Side-chain replacements in a minibinder against an MmcQ/YjbR family protein

A tyrosine set in a loop, directly beside a phenylalanine, marks the binding site on the target, an MmcQ/YjbR family DNA-binding protein from Alphaproteobacteria. The site also takes in a helical tryptophan, several strand residues and neighbouring loops. The binder is a 65-residue minibinder that meets this surface mainly through its second helix. All structures here are computed, and the effect of each replacement is inferred from those models rather than measured.

Target sequence: MTTRDLTNKICASLPGSENSDPWKDVGKSADHDGPRHDVWKIGGKMYACVGSKTPGVSVKTDSIETAQMLIDVGLGTKAPYFHRSWVLLNEDVDEDELRHRLIGAYKIIRGKLTKKAQAALPPFEG

Starting binder sequence: NSEEEKEKKIKILKEKISIYKEGLQALEEEKKKNPDSDDNDEIALMMMAAQEMIDYLEEKLEKLQ

Each step alters the working design, meaning the best design so far, and is compared with it. Replacements always refer to binder positions.

Step 1. E52M weakens predicted binding. On the binder's second helix, E52 hydrogen bonds to target H37 and T54 and to the backbone of S52 and T54. Methionine rests against target P35 and H37 but makes none of these bonds. Binder A49 also loses its backbone hydrogen bond to target W23, and binder E59 its salt bridge to target K53. The target loop around S52 appears to need a polar partner, and E52 stays.

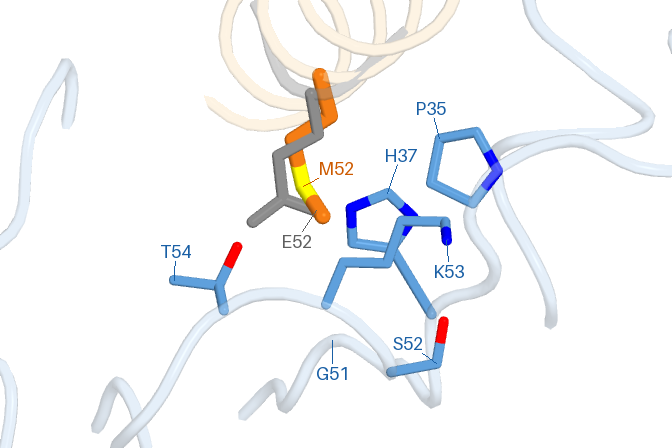
E52M beside target P35, H37 and G51 to T54, with the old side chain in gray, the new one in orange and target residues in blue. Each close-up shows one of several predicted models, with close polar atoms joined by dashes; the text follows the consensus of the predictions, so the two can differ.

Step 2. With A44K, predicted affinity falls. A44, earlier on the same helix, sits against the target's aromatic pair, Y81 and F82, whereas lysine only grazes Y81. Some packing appears elsewhere, but binder K31 loses its hydrogen bond to the Y81 backbone and binder D41 loses contact with target W86. The longer side chain probably does not fit and shifts its neighbours, so alanine is retained.

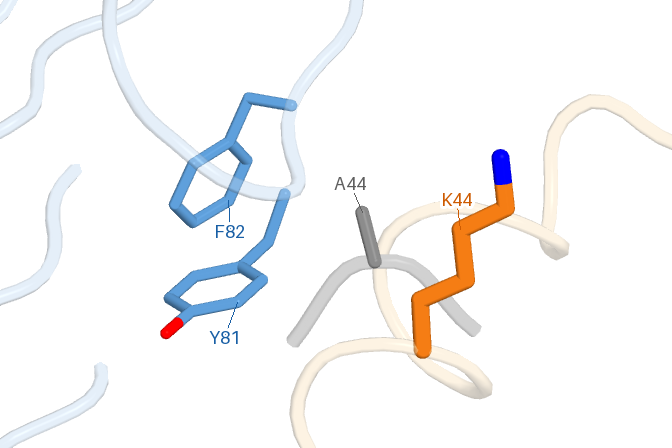
A44K with target Y81 and F82.

Step 3. Y56F leaves predicted binding about the same. Y56, late in the second helix, lies along target D33, G34 and P35 and hydrogen bonds to D33. Phenylalanine keeps the packing but lacks the hydroxyl needed for that bond, which suggests that the bond contributes little. The working design keeps tyrosine.

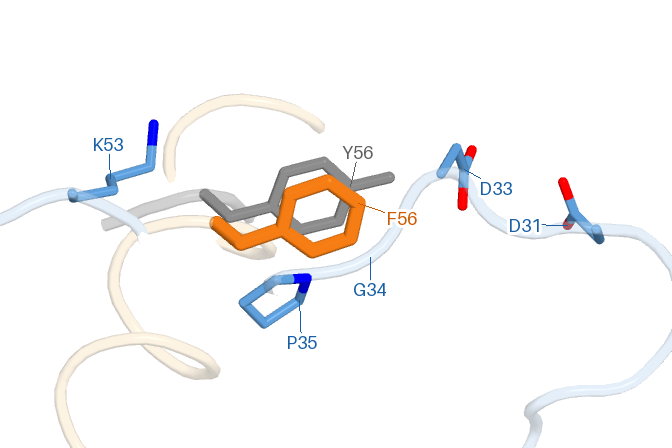
Y56F with target D31, D33, G34, P35 and K53.

Step 4. L45N brings no clear change in predicted affinity. The second-helix leucine packs against target P22, V39 and M46. Asparagine keeps the contact with target M46, gives up the others and hydrogen bonds to target H37. Nearby, binder E52 gains hydrogen bonds to the target loop while binder A49 loses its bond to W23. These exchanges may roughly cancel, and the replacement is not adopted.

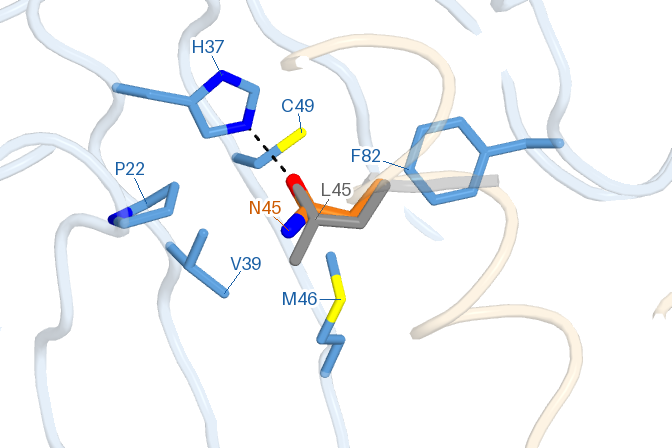
L45N with target P22, H37, V39, M46, C49 and F82.

Step 5. Predicted binding is essentially unchanged by L24I. In these models, neither leucine nor isoleucine at this first-helix position has a lasting contact with the target, so swapping the isomers has little to act on. New contacts elsewhere, including a salt bridge from binder K60 to target D31, bring no evident benefit. Leucine stays.

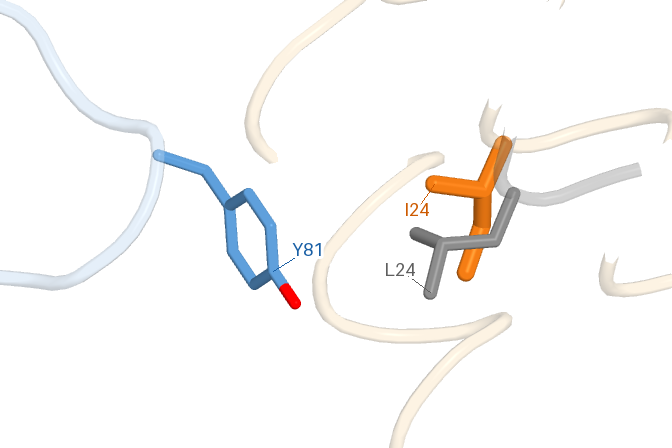
L24I with target Y81.

Step 6. K31R gives neither a predicted gain nor a loss. From the binder's first helix, lysine hydrogen bonds to the backbone of target Y81, and arginine does likewise. Both are long, positively charged donors suited to a backbone carbonyl, and the larger guanidinium group seems to add nothing. K31 remains.

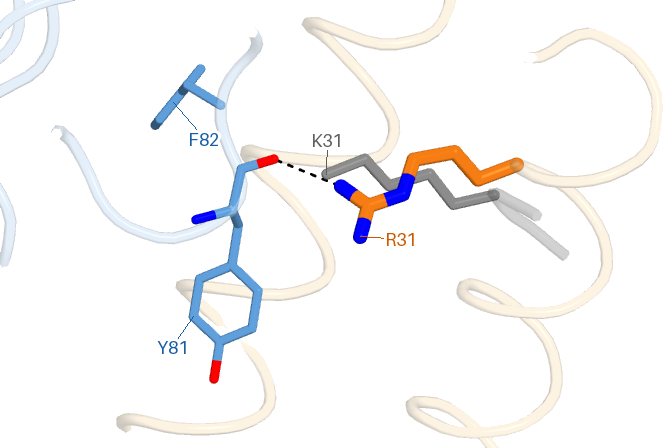
K31R with target Y81 and F82.

Step 7. M47Q strengthens predicted binding. Methionine and glutamine at this second-helix position both lie against target Y81, while the neighbouring binder M48 moves its contact from Y81 to F82. Glutamine has a similar length and a polar tip, which may suit a position near solvent, but the contacts do not clearly explain the gain. M47Q enters the working design.

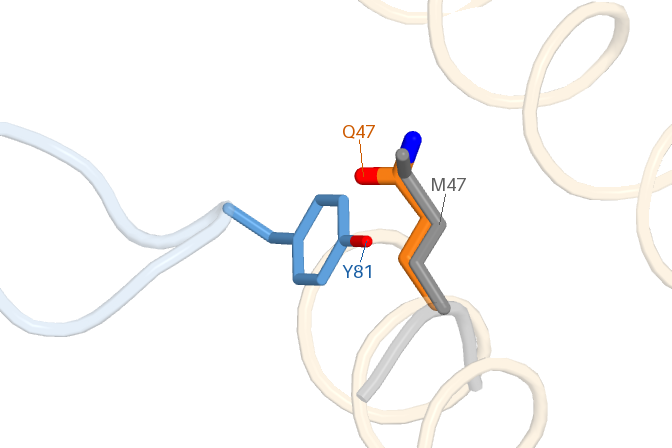
M47Q with target Y81.

Step 8. With M48F, predicted affinity rises. M48, in the middle of the interface, packs against target H37, C49 and F82. Phenylalanine keeps these contacts and also reaches G51 and T54. A flat, rigid ring probably fills this space between strand and loops more completely than a flexible methionine does. M48F is carried forward alongside M47Q.

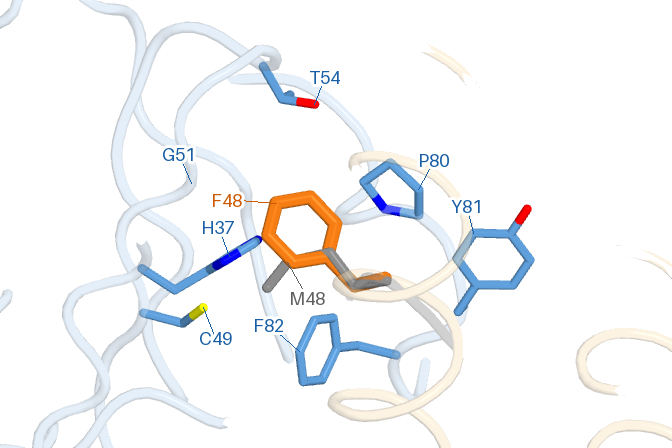
M48F with target H37, C49, G51, T54, P80, Y81 and F82.

Step 9. I19F/D38E/E52N leaves predicted affinity about level. Position 19, on the first helix, has no persistent target contact with either side chain, and E38, at the start of the second, only brushes target K45. N52 loses the glutamate's hydrogen bond to target H37 but keeps those to T54 and to the backbone of S52, K53 and T54. A neutral amide thus seems able to serve this loop, although the individual effects cannot be separated. None of the three is adopted at this step.

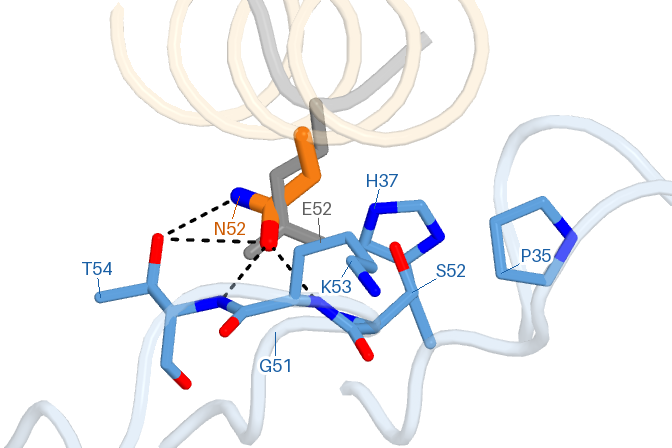
E52N with target P35, H37 and G51 to T54.

Step 10. F48W produces a predicted loss. Tryptophan still touches target H37, C49, G51 and F82, and it exchanges T54 for V50. Further along the helix, binder D41 loses its hydrogen bond and packing with target W86, as it does with A44K. The indole may be too large for the space that phenylalanine fills, displacing the helix. F48 is retained.

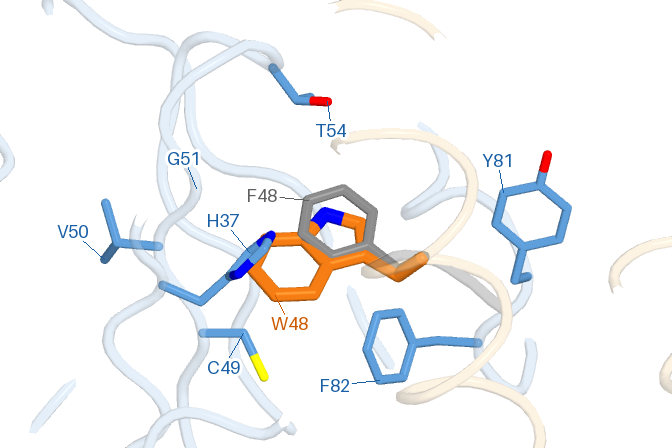
F48W with target H37, C49, V50, G51, T54, Y81 and F82.

Step 11. After A49I, predicted binding is much as before. A49, on the second helix, touches target W23 and hydrogen bonds to it through the backbone. Isoleucine packs against target P22, W23 and H37, but the hydrogen bond disappears. The wider nonpolar contact may simply offset that loss, and the working design keeps alanine.

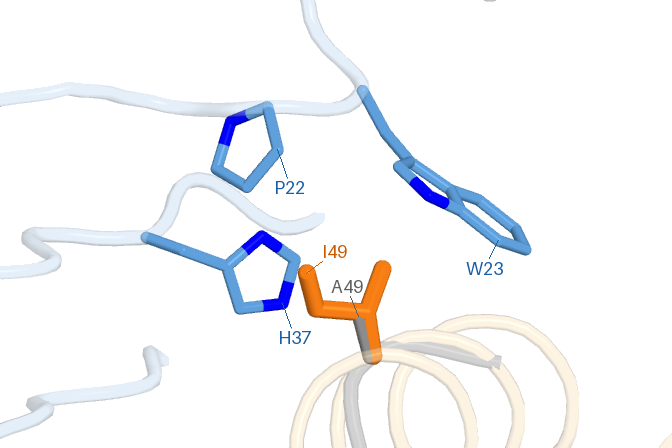
A49I with target P22, W23 and H37.

Step 12. L24R has no appreciable effect on predicted affinity. In the current working design, L24 reaches from the first helix to target Y81, and arginine packs against the same residue. Arginine can pair favourably with aromatic rings, but here it adds no new contact. The replacement is not adopted on its own.

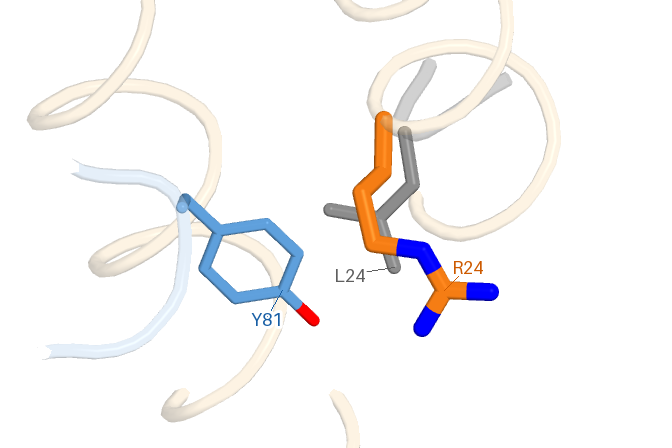
L24R with target Y81.

Step 13. L24R/L45A/E52N yields a predicted gain. R24 keeps the contact with target Y81, and N52 holds the hydrogen bonds to the target's S52 to T54 loop while giving up the one to H37. A45 leaves target V39 and touches target M46 and F82. On the first helix, binder K16 now meets target A30 and D31, and binder I19 meets A30. Against this, binder F48 loses contact with target H37 and F82, and binder A49 loses its bond to W23.

Smaller side chains at 45 and 52 may let the binder settle differently and engage its first helix. However, L24R is neutral alone, E52N is neutral in another combination and L45A is not tested separately, so the gain belongs to the set. All three enter the working design.

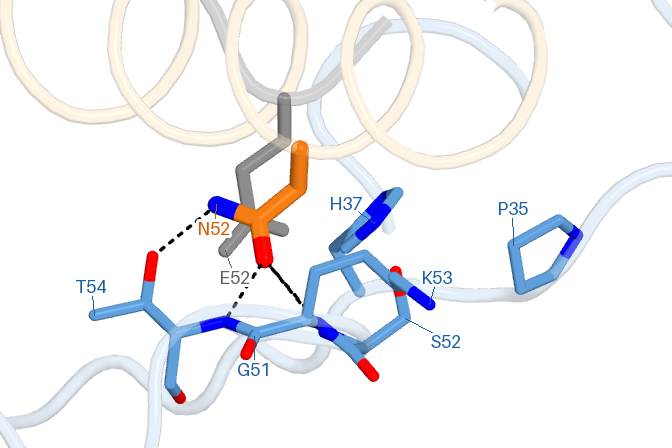
E52N with target P35, H37 and G51 to T54.

Step 14. D38E makes little difference to predicted binding. At the start of the second helix, D38 has only marginal contact with target K45, and the longer glutamate finds no steady partner. Binder K16 also slips off target A30. Position 38 appears too peripheral for the length of its acidic side chain to matter, and aspartate stays.

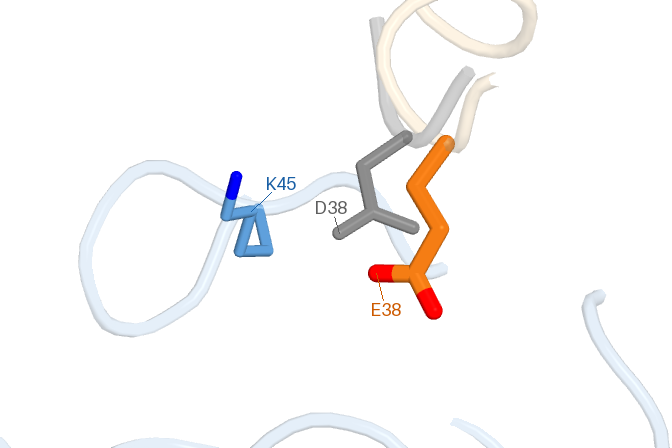
D38E with target K45.

Step 15. Predicted binding is weaker with E59K. Near the far end of the second helix, E59 forms a salt bridge with target K53. Lysine removes the bridge and puts a positive charge close to K53, so attraction probably turns into repulsion. Binder F48 also loses contact with target V50. The working design keeps glutamate.

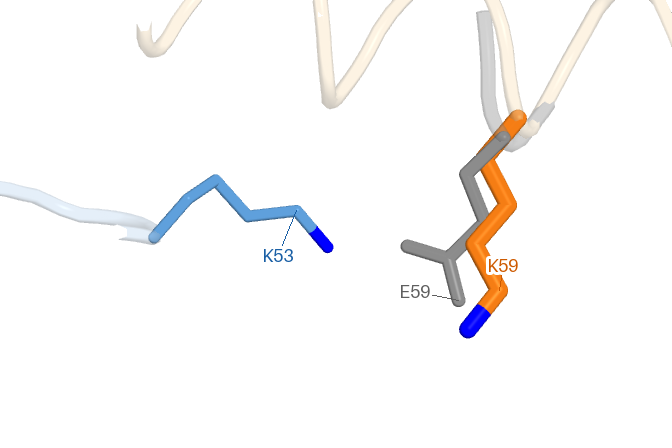
E59K with target K53.

Step 16. A44L causes a large predicted loss. Leucine still packs against target Y81 and F82, but binder D41 loses its hydrogen bond and packing with target W86, and binder A45 moves from target F82 to P22. Since both a charged and a nonpolar replacement at 44 disrupt the W86 contact, size is the likelier cause. Alanine is retained.

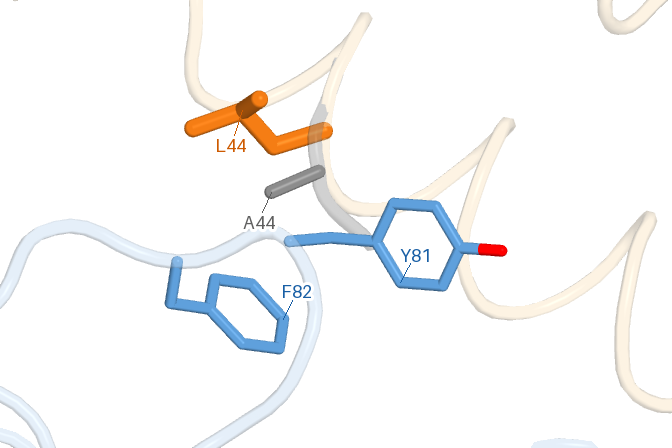
A44L with target Y81 and F82.

The best design overall is the one from step 13, which carries L24R/L45A/M47Q/M48F/E52N. Its predicted binding is far stronger than that of the starting design, and its interface is modelled with confidence.

Final binder sequence: NSEEEKEKKIKILKEKISIYKEGRQALEEEKKKNPDSDDNDEIAAMQFAAQNMIDYLEEKLEKLQ

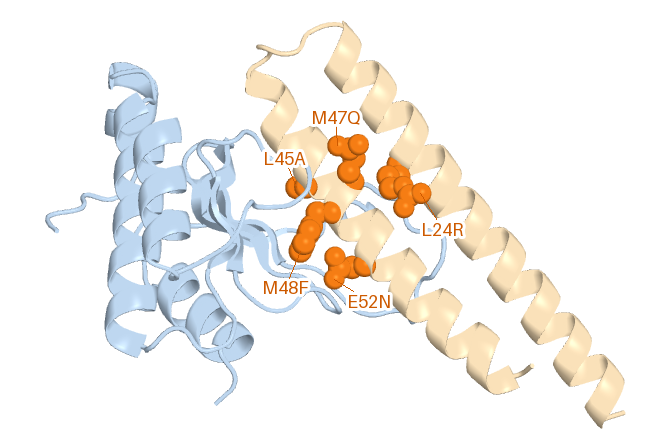
The final complex, with the target in pale blue, the binder in pale orange and the side chains that differ from the start as orange spheres.

For this target, the predictions favor a closely seated second helix. Binder position 44 is best left as alanine against target Y81 and F82, with binder D41 hydrogen bonded to target W86. Every variant that loses this W86 contact has weaker predicted binding. Position 48 favors phenylalanine, which in the final model packs along target C49 to G51 and T54, and position 47 favors glutamine over methionine beside Y81. Position 52 calls for a polar side chain, glutamate or asparagine, that can hydrogen bond to the backbone of target S52 to T54. Position 59 favors an acid opposite target K53.

Alanine at 45 is favored in combination with binder R24 and N52, in a design whose first helix also reaches the target's S29 to D31 loop. Binder positions 24, 31, 38, 49 and 56 tolerate the single replacements tried, with no predicted gain. The choices to avoid are a larger side chain at 44, tryptophan at 48, a nonpolar residue such as methionine at 52 and a positive charge at 59.